The target was 4a-hydroxytetrahydrobiopterin dehydratase from the Terrabacteria group.

Target sequence: MPAPENETRLDEAALASLLSSGGGWTRIGDSLTKTYTFKGFKGAVAFVNRVADAASAANHHPDIHLEAYKTVRIVLTTHIAHGLTDADVELAGTLDAVERPTGA

Starting nanobody, numbered sequentially along the chain: QVQLVESGGGLVQAGGSLRLSCAASGFTVSTALARWYRQAPGKEREWVAAIYRFGNPTYYADSVKGRFTISRDNAKNTVYLQMNSLKPEDTAVYYCNVKRMLSPVSGLDYWGQGTQVTVSA

In silico complex, binder last:
Amino acid sequence: MPAPENETRLDEAALASLLSSGGGWTRIGDSLTKTYTFKGFKGAVAFVNRVADAASAANHHPDIHLEAYKTVRIVLTTHIAHGLTDADVELAGTLDAVERPTGA
Amino acid sequence: QVQLVESGGGLVQAGGSLRLSCAASGFTVSTALARWYRQAPGKEREWVAAIYRFGNPTYYADSVKGRFTISRDNAKNTVYLQMNSLKPEDTAVYYCNVKRMLSPVSGLDYWGQGTQVTVSA
Repeated sequence: MPAPENETRLDEAALASLLSSGGGWTRIGDSLTKTYTFKGFKGAVAFVNRVADAASAANHHPDIHLEAYKTVRIVLTTHIAHGLTDADVELAGTLDAVERPTGA
Repeated sequence: QVQLVESGGGLVQAGGSLRLSCAASGFTVSTALARWYRQAPGKEREWVAAIYRFGNPTYYADSVKGRFTISRDNAKNTVYLQMNSLKPEDTAVYYCNVKRMLSPVSGLDYWGQGTQVTVSA
């Protein structure tokens, strides 16, 4: 189904750029996912808090999975759109700019 | 009233540089997704670069990666496209676009009038 010309729509070229950047984002169905591994639990938790801050500022919230004490898996999607939108690509890019804790 | 005015286009020899400006009025540019597009004669408009709101992440088309840089100066409410190592195939009308996000699925797109860039061999 084509998107209307003047409505907000996914910027397919920006999504393609994100996926090909080597930054670790992978598209799985209607979602984007990226996994971060830290040296320890405190670094992982600190990163989760930075993700929460970024998501709250963007008013767009991912699933955040802290697993195996030091692995954080982020999942982005826009449920009301039944897929990806510019908001997902934006938050993914924002999270790439979030500096990881030193020594994490 | 939202307006975008591009400037900085012109004629330049291959290998040269130009800096395009997109001055915004009627809204704050730091609150929008900003993009540059271009359209060469007889071709469809193509995306060139984008700068996103939070943390200023940037993305580029493969054809311009490493040569073009998008940036934003919030004090001047202006978005820039620095174009280095220009090639004849970069010849096009360049358009500034901003998208004001109202929600994850809703936004308002605004376009500038375009500025001509011509790169001679």

All structures and changes in binding described here were computed, and none was checked by experiment.

Round 1 made the substitutions Tyr52Asn and Arg53Asn in CDR2 of the starting design, the initial baseline. Tyr52 had rested against target Val89 and Glu90, while Arg53 held Glu90 through packing, a salt bridge and a backbone hydrogen bond. Predicted binding was greatly reduced. The variant could not be placed reliably on the target, probably because short, neutral asparagines replaced neither the aromatic surface nor the positive charge.

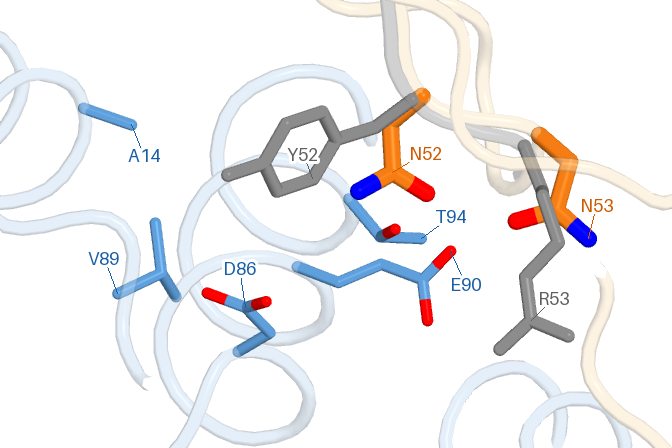
Tyr52Asn and Arg53Asn overlaid on the baseline pose, with old side chains gray, new ones orange, and target residues including Val89 and Glu90 blue. These views use one predicted model apiece and draw its polar contacts as dashes; only those that persist from model to model count as bonds in the text.

Round 2 paired Leu33Phe in CDR1 with Arg53Gly. Leu33 had only grazed target Asp86 and Glu90, the latter being Arg53's salt-bridge partner. Predicted binding was essentially unchanged, and the baseline stood. Phe33 lay against both acids and Gly53 kept the backbone hydrogen bond, but the salt bridge disappeared, as did contacts from binder Lys99 and Met101 to target Arg9 and Ala87. The added packing may have offset these losses.

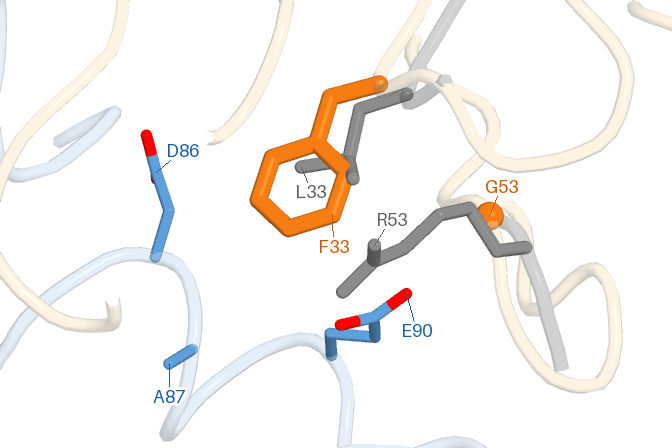
Leu33Phe and Arg53Gly beside target Asp86, Ala87 and Glu90.

In round 3, CDR3 received Val105Lys and Ser106Arg. Val105 had touched target Ile80 and Ala81, and Ser106 had just reached target Thr8. The predicted effect was neutral, so neither was kept. Lys105 lay along Ile80 and hydrogen-bonded to its backbone, and both new residues bonded to Thr8 through their own backbones. Neither formed a salt bridge, which may explain why the extra charge brought no benefit.

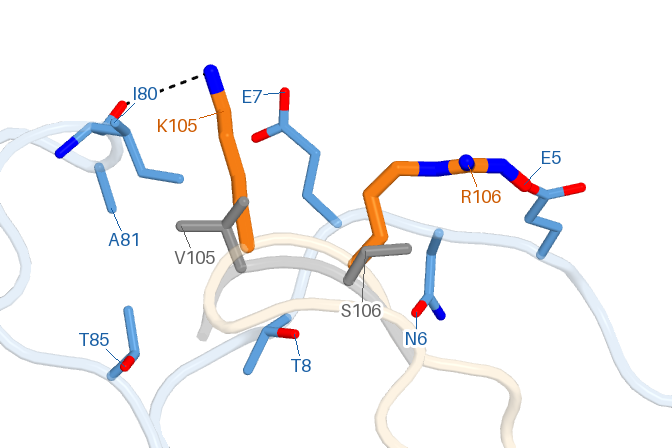
Val105Lys and Ser106Arg with target Thr8, Ile80 and Ala81.

Round 4 combined Pro57Tyr in CDR2 with Met101His in CDR3, replacing residues that had sat against target Gly93 and Ala87, respectively. This variant was a poorer predicted binder and gave no dependable pose. Tyrosine may have been too bulky for the close approach to the helix at Gly93, or histidine less suited than flexible methionine to a nonpolar contact.

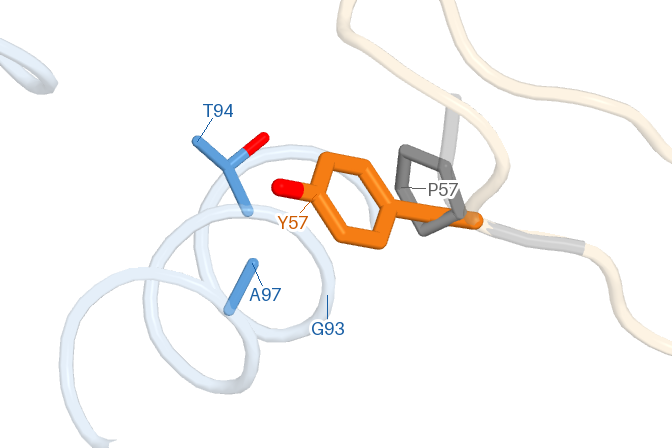
Pro57Tyr near target Gly93, Thr94 and Ala97.

Phe54Asp in CDR2 and Pro104Phe in CDR3 made up round 5. Phe54 had covered target Ala57, Ala58, Glu90 and Thr94, and the backbone of Pro104 had hydrogen-bonded to target Thr85. The predicted effect was negative. The new contacts were uncertain, but a carboxylate beside Glu90 would be expected to repel it, and removing the proline could also have loosened CDR3.

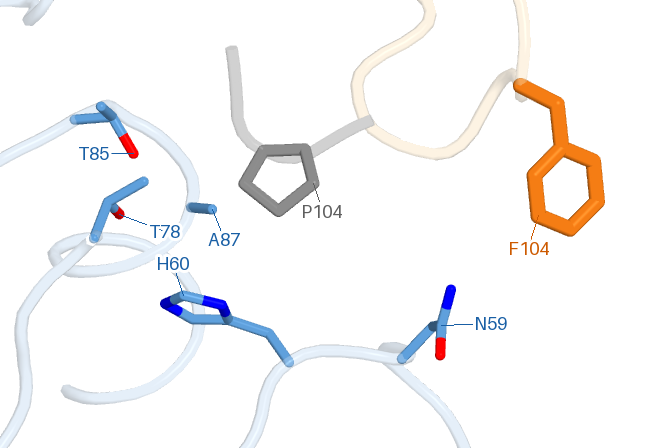
Pro104Phe overlaid on the baseline pose near target Thr78, Thr85 and Ala87.

Round 6 introduced Arg35Pro in CDR1 together with Tyr52Trp. Arg35 had formed a salt bridge with target Asp11, and Tyr52 had lain on the target helix at Val89 and Glu90. Predicted binding was sharply reduced, and no trustworthy complex emerged. Proline removed the charge and may have distorted the strand beneath the loop, while tryptophan may have crowded the helix. Their effects could not be separated.

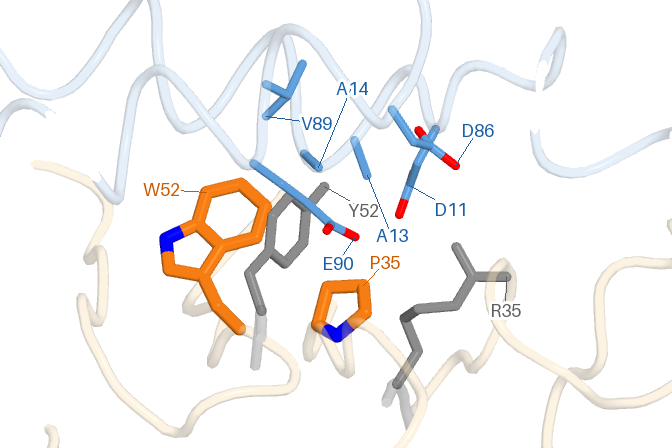
Arg35Pro and Tyr52Trp with target Asp11, Val89 and Glu90.

Round 7 tested Phe54Asp with Pro57Val, both in CDR2. The phenylalanine had spanned target Ala57, Ala58, Glu90 and Thr94, and the proline had met target Gly93. The result was a much poorer predicted binder whose position was uncertain. Both variants carrying Asp54 had now fared badly, consistent with an acid being unwelcome near Glu90, although each also replaced a proline.

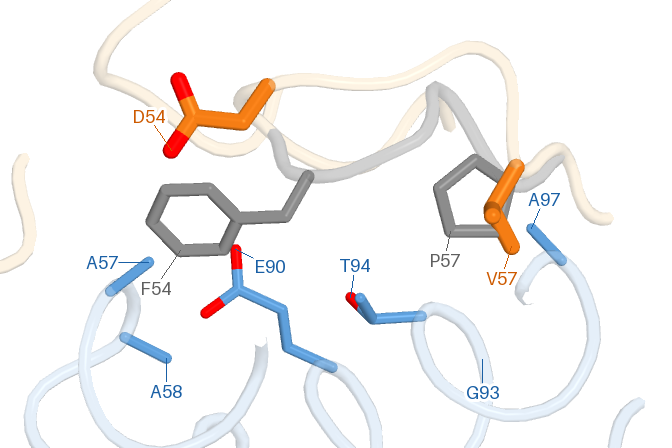
Phe54Asp and Pro57Val overlaid on the baseline pose beside target Ala58, Glu90 and Gly93.

In round 8, the CDR2 substitutions were Tyr52Leu and Tyr59Gln. Tyr52 had contacted target Val89 and Glu90, and Tyr59 had leaned on target Ser17 and Leu18. Predicted binding was about unchanged, leaving the baseline in place. Leu52 settled against Glu90 and Gly93, whereas Gln59 made only glancing contact. Binder Tyr37 and Pro57 picked up target Asp11 and Ala97, respectively, while binder Phe54 lost packing on Glu90 and its hold on Thr94. The interface appeared to have traded contacts of similar value.

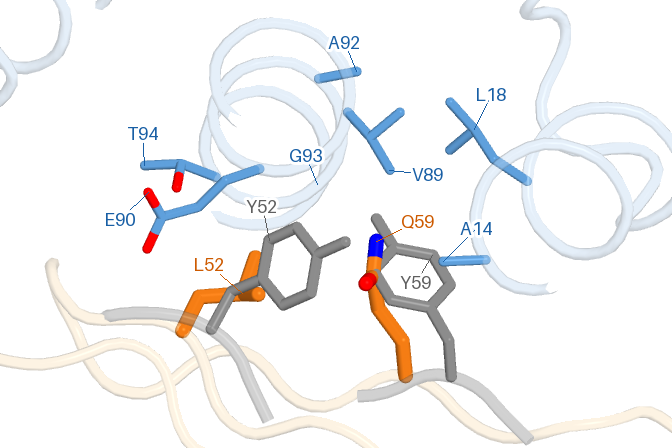
Tyr52Leu and Tyr59Gln among target Leu18, Val89, Glu90 and Gly93.

Round 9 exchanged neighbouring side chains through Tyr52Arg and Arg53Tyr. The original tyrosine had packed against target Val89 and Glu90, and the arginine had paired with Glu90's charge. The predicted effect was strongly negative, with no reliable placement of the binder. Since composition was preserved, the location of the ring and the charge probably mattered, with arginine perhaps ill suited to nonpolar Val89.

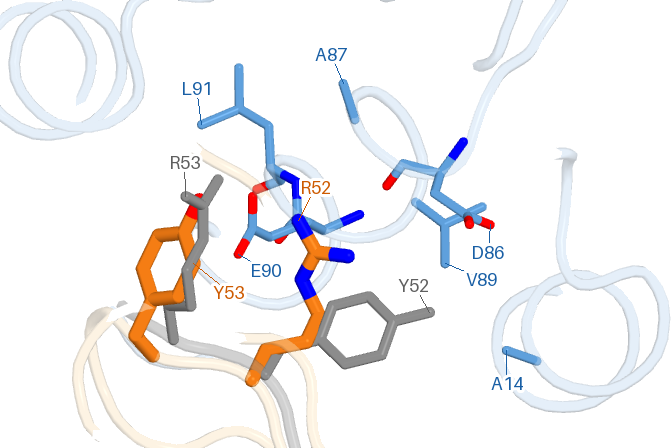
Tyr52Arg and Arg53Tyr overlaid on the baseline pose near target Asp86, Val89 and Glu90.

Round 10 made the single substitution Tyr59Phe, removing the hydroxyl from the ring that touched target Ser17 and Leu18. Predicted binding was improved, and this variant became the baseline. Phe59 retained those partners and added target Ala14 and Val89, suggesting that a plain aromatic ring fitted this largely hydrophobic patch between helices better. Elsewhere, binder Phe54 and Met101 lost packing against target Thr94 and Ala87, and binder Asp109 came close to the similarly charged target Glu5.

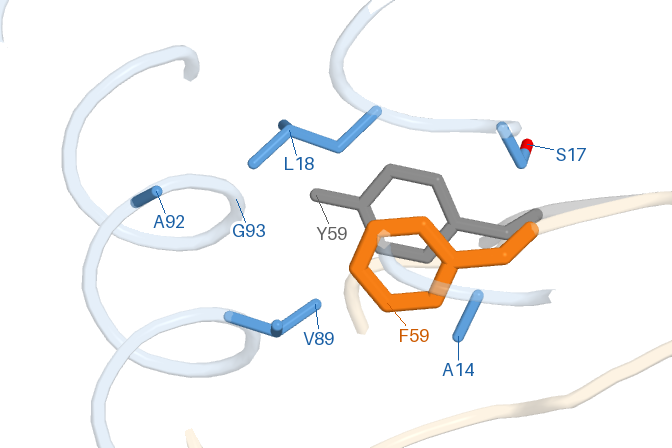
Tyr59Phe with target Ala14, Ser17, Leu18 and Val89.

Round 11 applied Phe54Val and, in CDR3, Asp109Ser. Phe54 had packed against target Ala58 and Glu90, with backbone hydrogen bonds to Glu90 and Thr94, while Asp109 had faced target Glu5. The variant was a better predicted binder, and both substitutions were carried forward. Val54 preserved the contacts of the larger ring. Ser109 bonded backbone to backbone with Glu5, and both touched and hydrogen-bonded to target Glu7. Binder Arg35 gained a salt bridge to Glu7 and framework Trp111 a hydrogen bond to Glu5, though binder Lys99 lost its bond to target Arg9. Relief of repulsion plausibly let the target's acidic N-terminal loop settle against the binder, but neither substitution was tested alone.

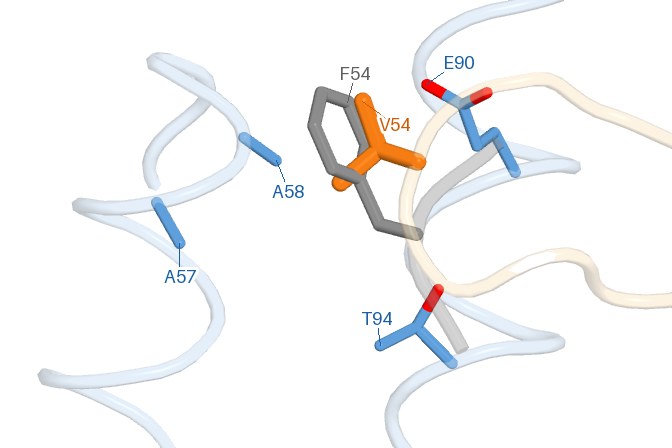
Phe54Val beside target Ala57, Ala58, Glu90 and Thr94.

Val54Pro and Ser109Asp followed in round 12. The backbone of Val54 had bonded to target Glu90 and Thr94, and Ser109 had engaged target Glu5 and Glu7. Predicted binding was severely reduced, and the pose could not be trusted. Aspartate presumably restored the repulsion, while proline, which has no backbone amide hydrogen, may have disrupted the hydrogen bonding or shape of CDR2.

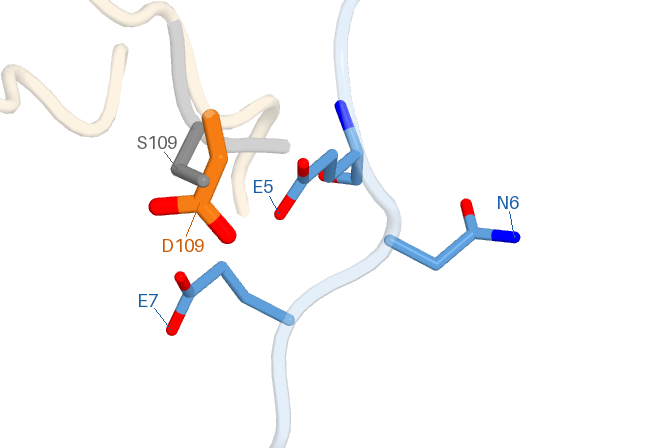
Ser109Asp overlaid on the baseline pose near target Glu5, Asn6 and Glu7.

Round 13 joined Tyr52Ile to Leu108Gly in CDR3. In this baseline, Tyr52 had touched target Ala14, Asp86, Val89 and Glu90 and hydrogen-bonded to Asp86, while Leu108 had rested on target Pro4 and Asn6. A far poorer predicted binder resulted, with no well-defined complex. Isoleucine could not supply the hydroxyl, and glycine may have made CDR3 too flexible. Leucine had been tolerated at position 52 in an earlier setting, so the loss of the ring could not take all the blame with certainty.

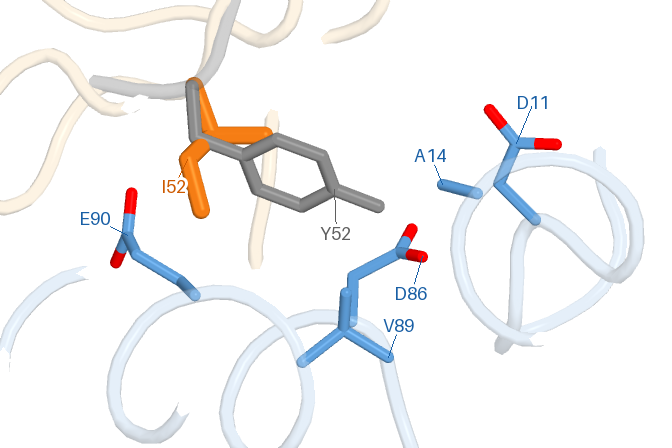
Tyr52Ile overlaid on the baseline pose among target Ala14, Asp86, Val89 and Glu90.

Round 14 examined Lys99Arg alone. This CDR3 lysine had made salt bridges with target Glu7 and Asp86 and a hydrogen bond to the backbone of target Thr8. The predicted effect was negative. Arg99 kept the same interactions, and binder Pro104 even gained contact with target Thr78, so the contacts did not explain the decline. The larger guanidinium group may have fitted less comfortably between the acids.

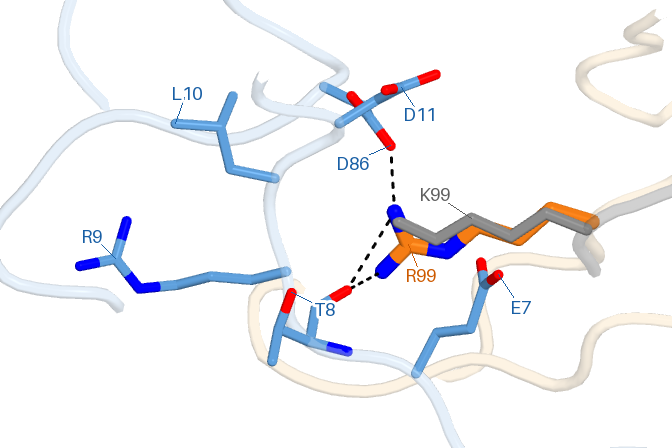
Lys99Arg with target Glu7, Thr8 and Asp86.

In round 15, Leu33Ser accompanied Met101Arg. Leu33 had brushed target Asp11 and Asp86, and Met101 had packed against Asp86. Predicted binding was reduced. Ser33 made no lasting contact, while Arg101 touched target Ala87 and formed a salt bridge with target Glu90. Binder Arg35 switched from target Glu7 to Asp86, and binder Tyr52 lost its hydrogen bond to Asp86. Disturbing this network may have cost more than the new charge pairs supplied.

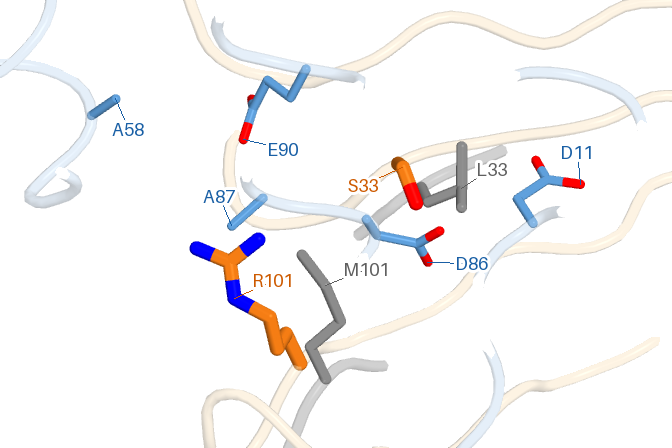
Leu33Ser and Met101Arg near target Asp11, Asp86, Ala87 and Glu90.

Round 16 combined Phe59Tyr with Lys99Arg. Phe59 had occupied the patch formed by target Ala14, Ser17, Leu18 and Val89, and Lys99 had bridged target Glu7 and Asp86. The pair gave a poorer predicted binder. Both new residues kept those partners, with Tyr59 adding a hydrogen bond to the backbone of Val89 and Arg99 touching target Arg9. The contacts offered no clear cause, but the result agreed with the single substitutions that had favored phenylalanine and lysine.

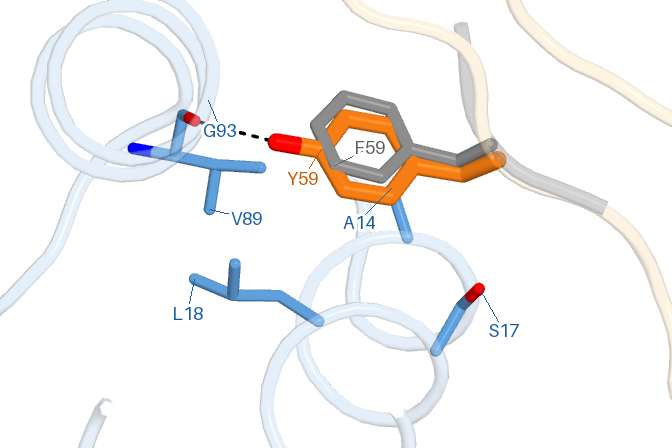
Phe59Tyr beside target Ala14, Ser17, Leu18 and Val89.

Round 17 brought Val105Arg and Leu108Ser into CDR3. Val105 had contacted target Ala81, and Leu108 had lain against target Pro4 and Asn6. The predicted effect was positive, and both substitutions entered the baseline. The new residues only skimmed the target, but binder Pro104 gained packing against Ala81, and binder Ser106 met target Thr8 and hydrogen-bonded to the backbone of Glu7. Polar side chains at these positions may have let the loop shift so that their neighbours fitted better, although their separate contributions remained unknown.

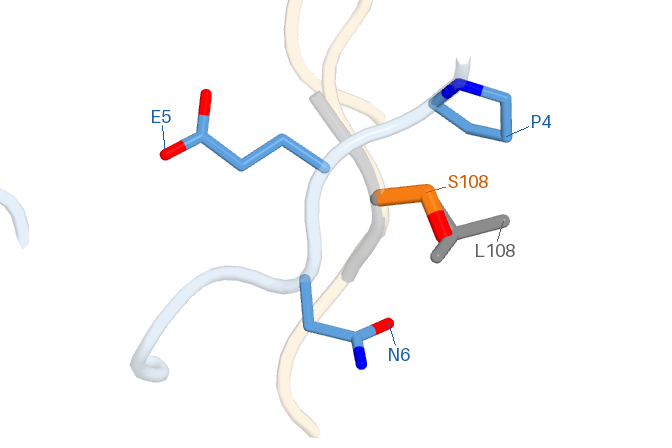
Leu108Ser near target Pro4, Glu5 and Asn6.

The best design overall came from round 17 and carried Phe54Val, Tyr59Phe, Val105Arg, Leu108Ser and Asp109Ser. It was a far better predicted binder than the starting nanobody, with a confidently modelled interface.

Final sequence: QVQLVESGGGLVQAGGSLRLSCAASGFTVSTALARWYRQAPGKEREWVAAIYRVGNPTFYADSVKGRFTISRDNAKNTVYLQMNSLKPEDTAVYYCNVKRMLSPRSGSSYWGQGTQVTVSA

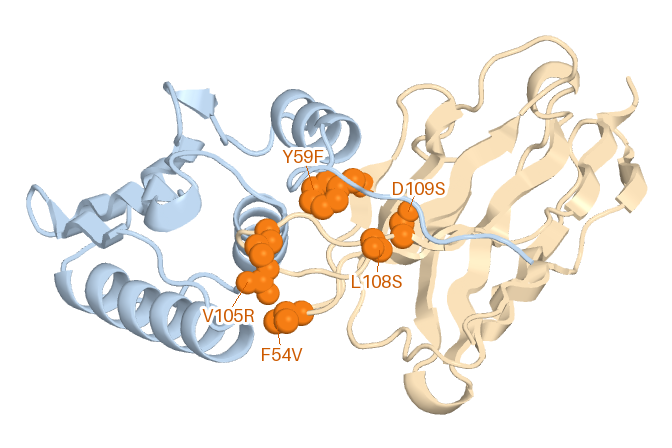
The whole final complex, with the target pale blue, the binder pale orange and side chains that differ from the start shown as orange spheres.

Against the target's helices, the predictions favored a largely nonpolar binder face. Phe59 covered the patch around target Leu18 and Val89, with framework Trp47 alongside on target Ala13 and Ala14. Binder Tyr52 supplied packing and a hydrogen bond to target Asp86, Arg53 paired with target Glu90, and compact Pro57 lay over target Gly93. A small hydrophobic residue sufficed at binder position 54. Leu52 and Gly53 were each tolerated in one pairing, but no variant altering either position improved predicted binding.

Around the target's acidic N-terminal loop, the predictions favored well-placed positive charges supported by neutral polar residues. Binder Arg35 bridged target Glu7 and Asp11, lysine was preferred to arginine at position 99, and Ser106, Gly107 and Ser109 hydrogen-bonded along the loop, with polar residues favored as a pair at 105 and 108. Mostly on the evidence of paired substitutions, the predictions argued against acids at binder positions 54 and 109, proline at 35 and 54, and replacing Pro57 or Met101. An extra salt bridge or hydrogen bond was not in itself enough to improve predicted binding.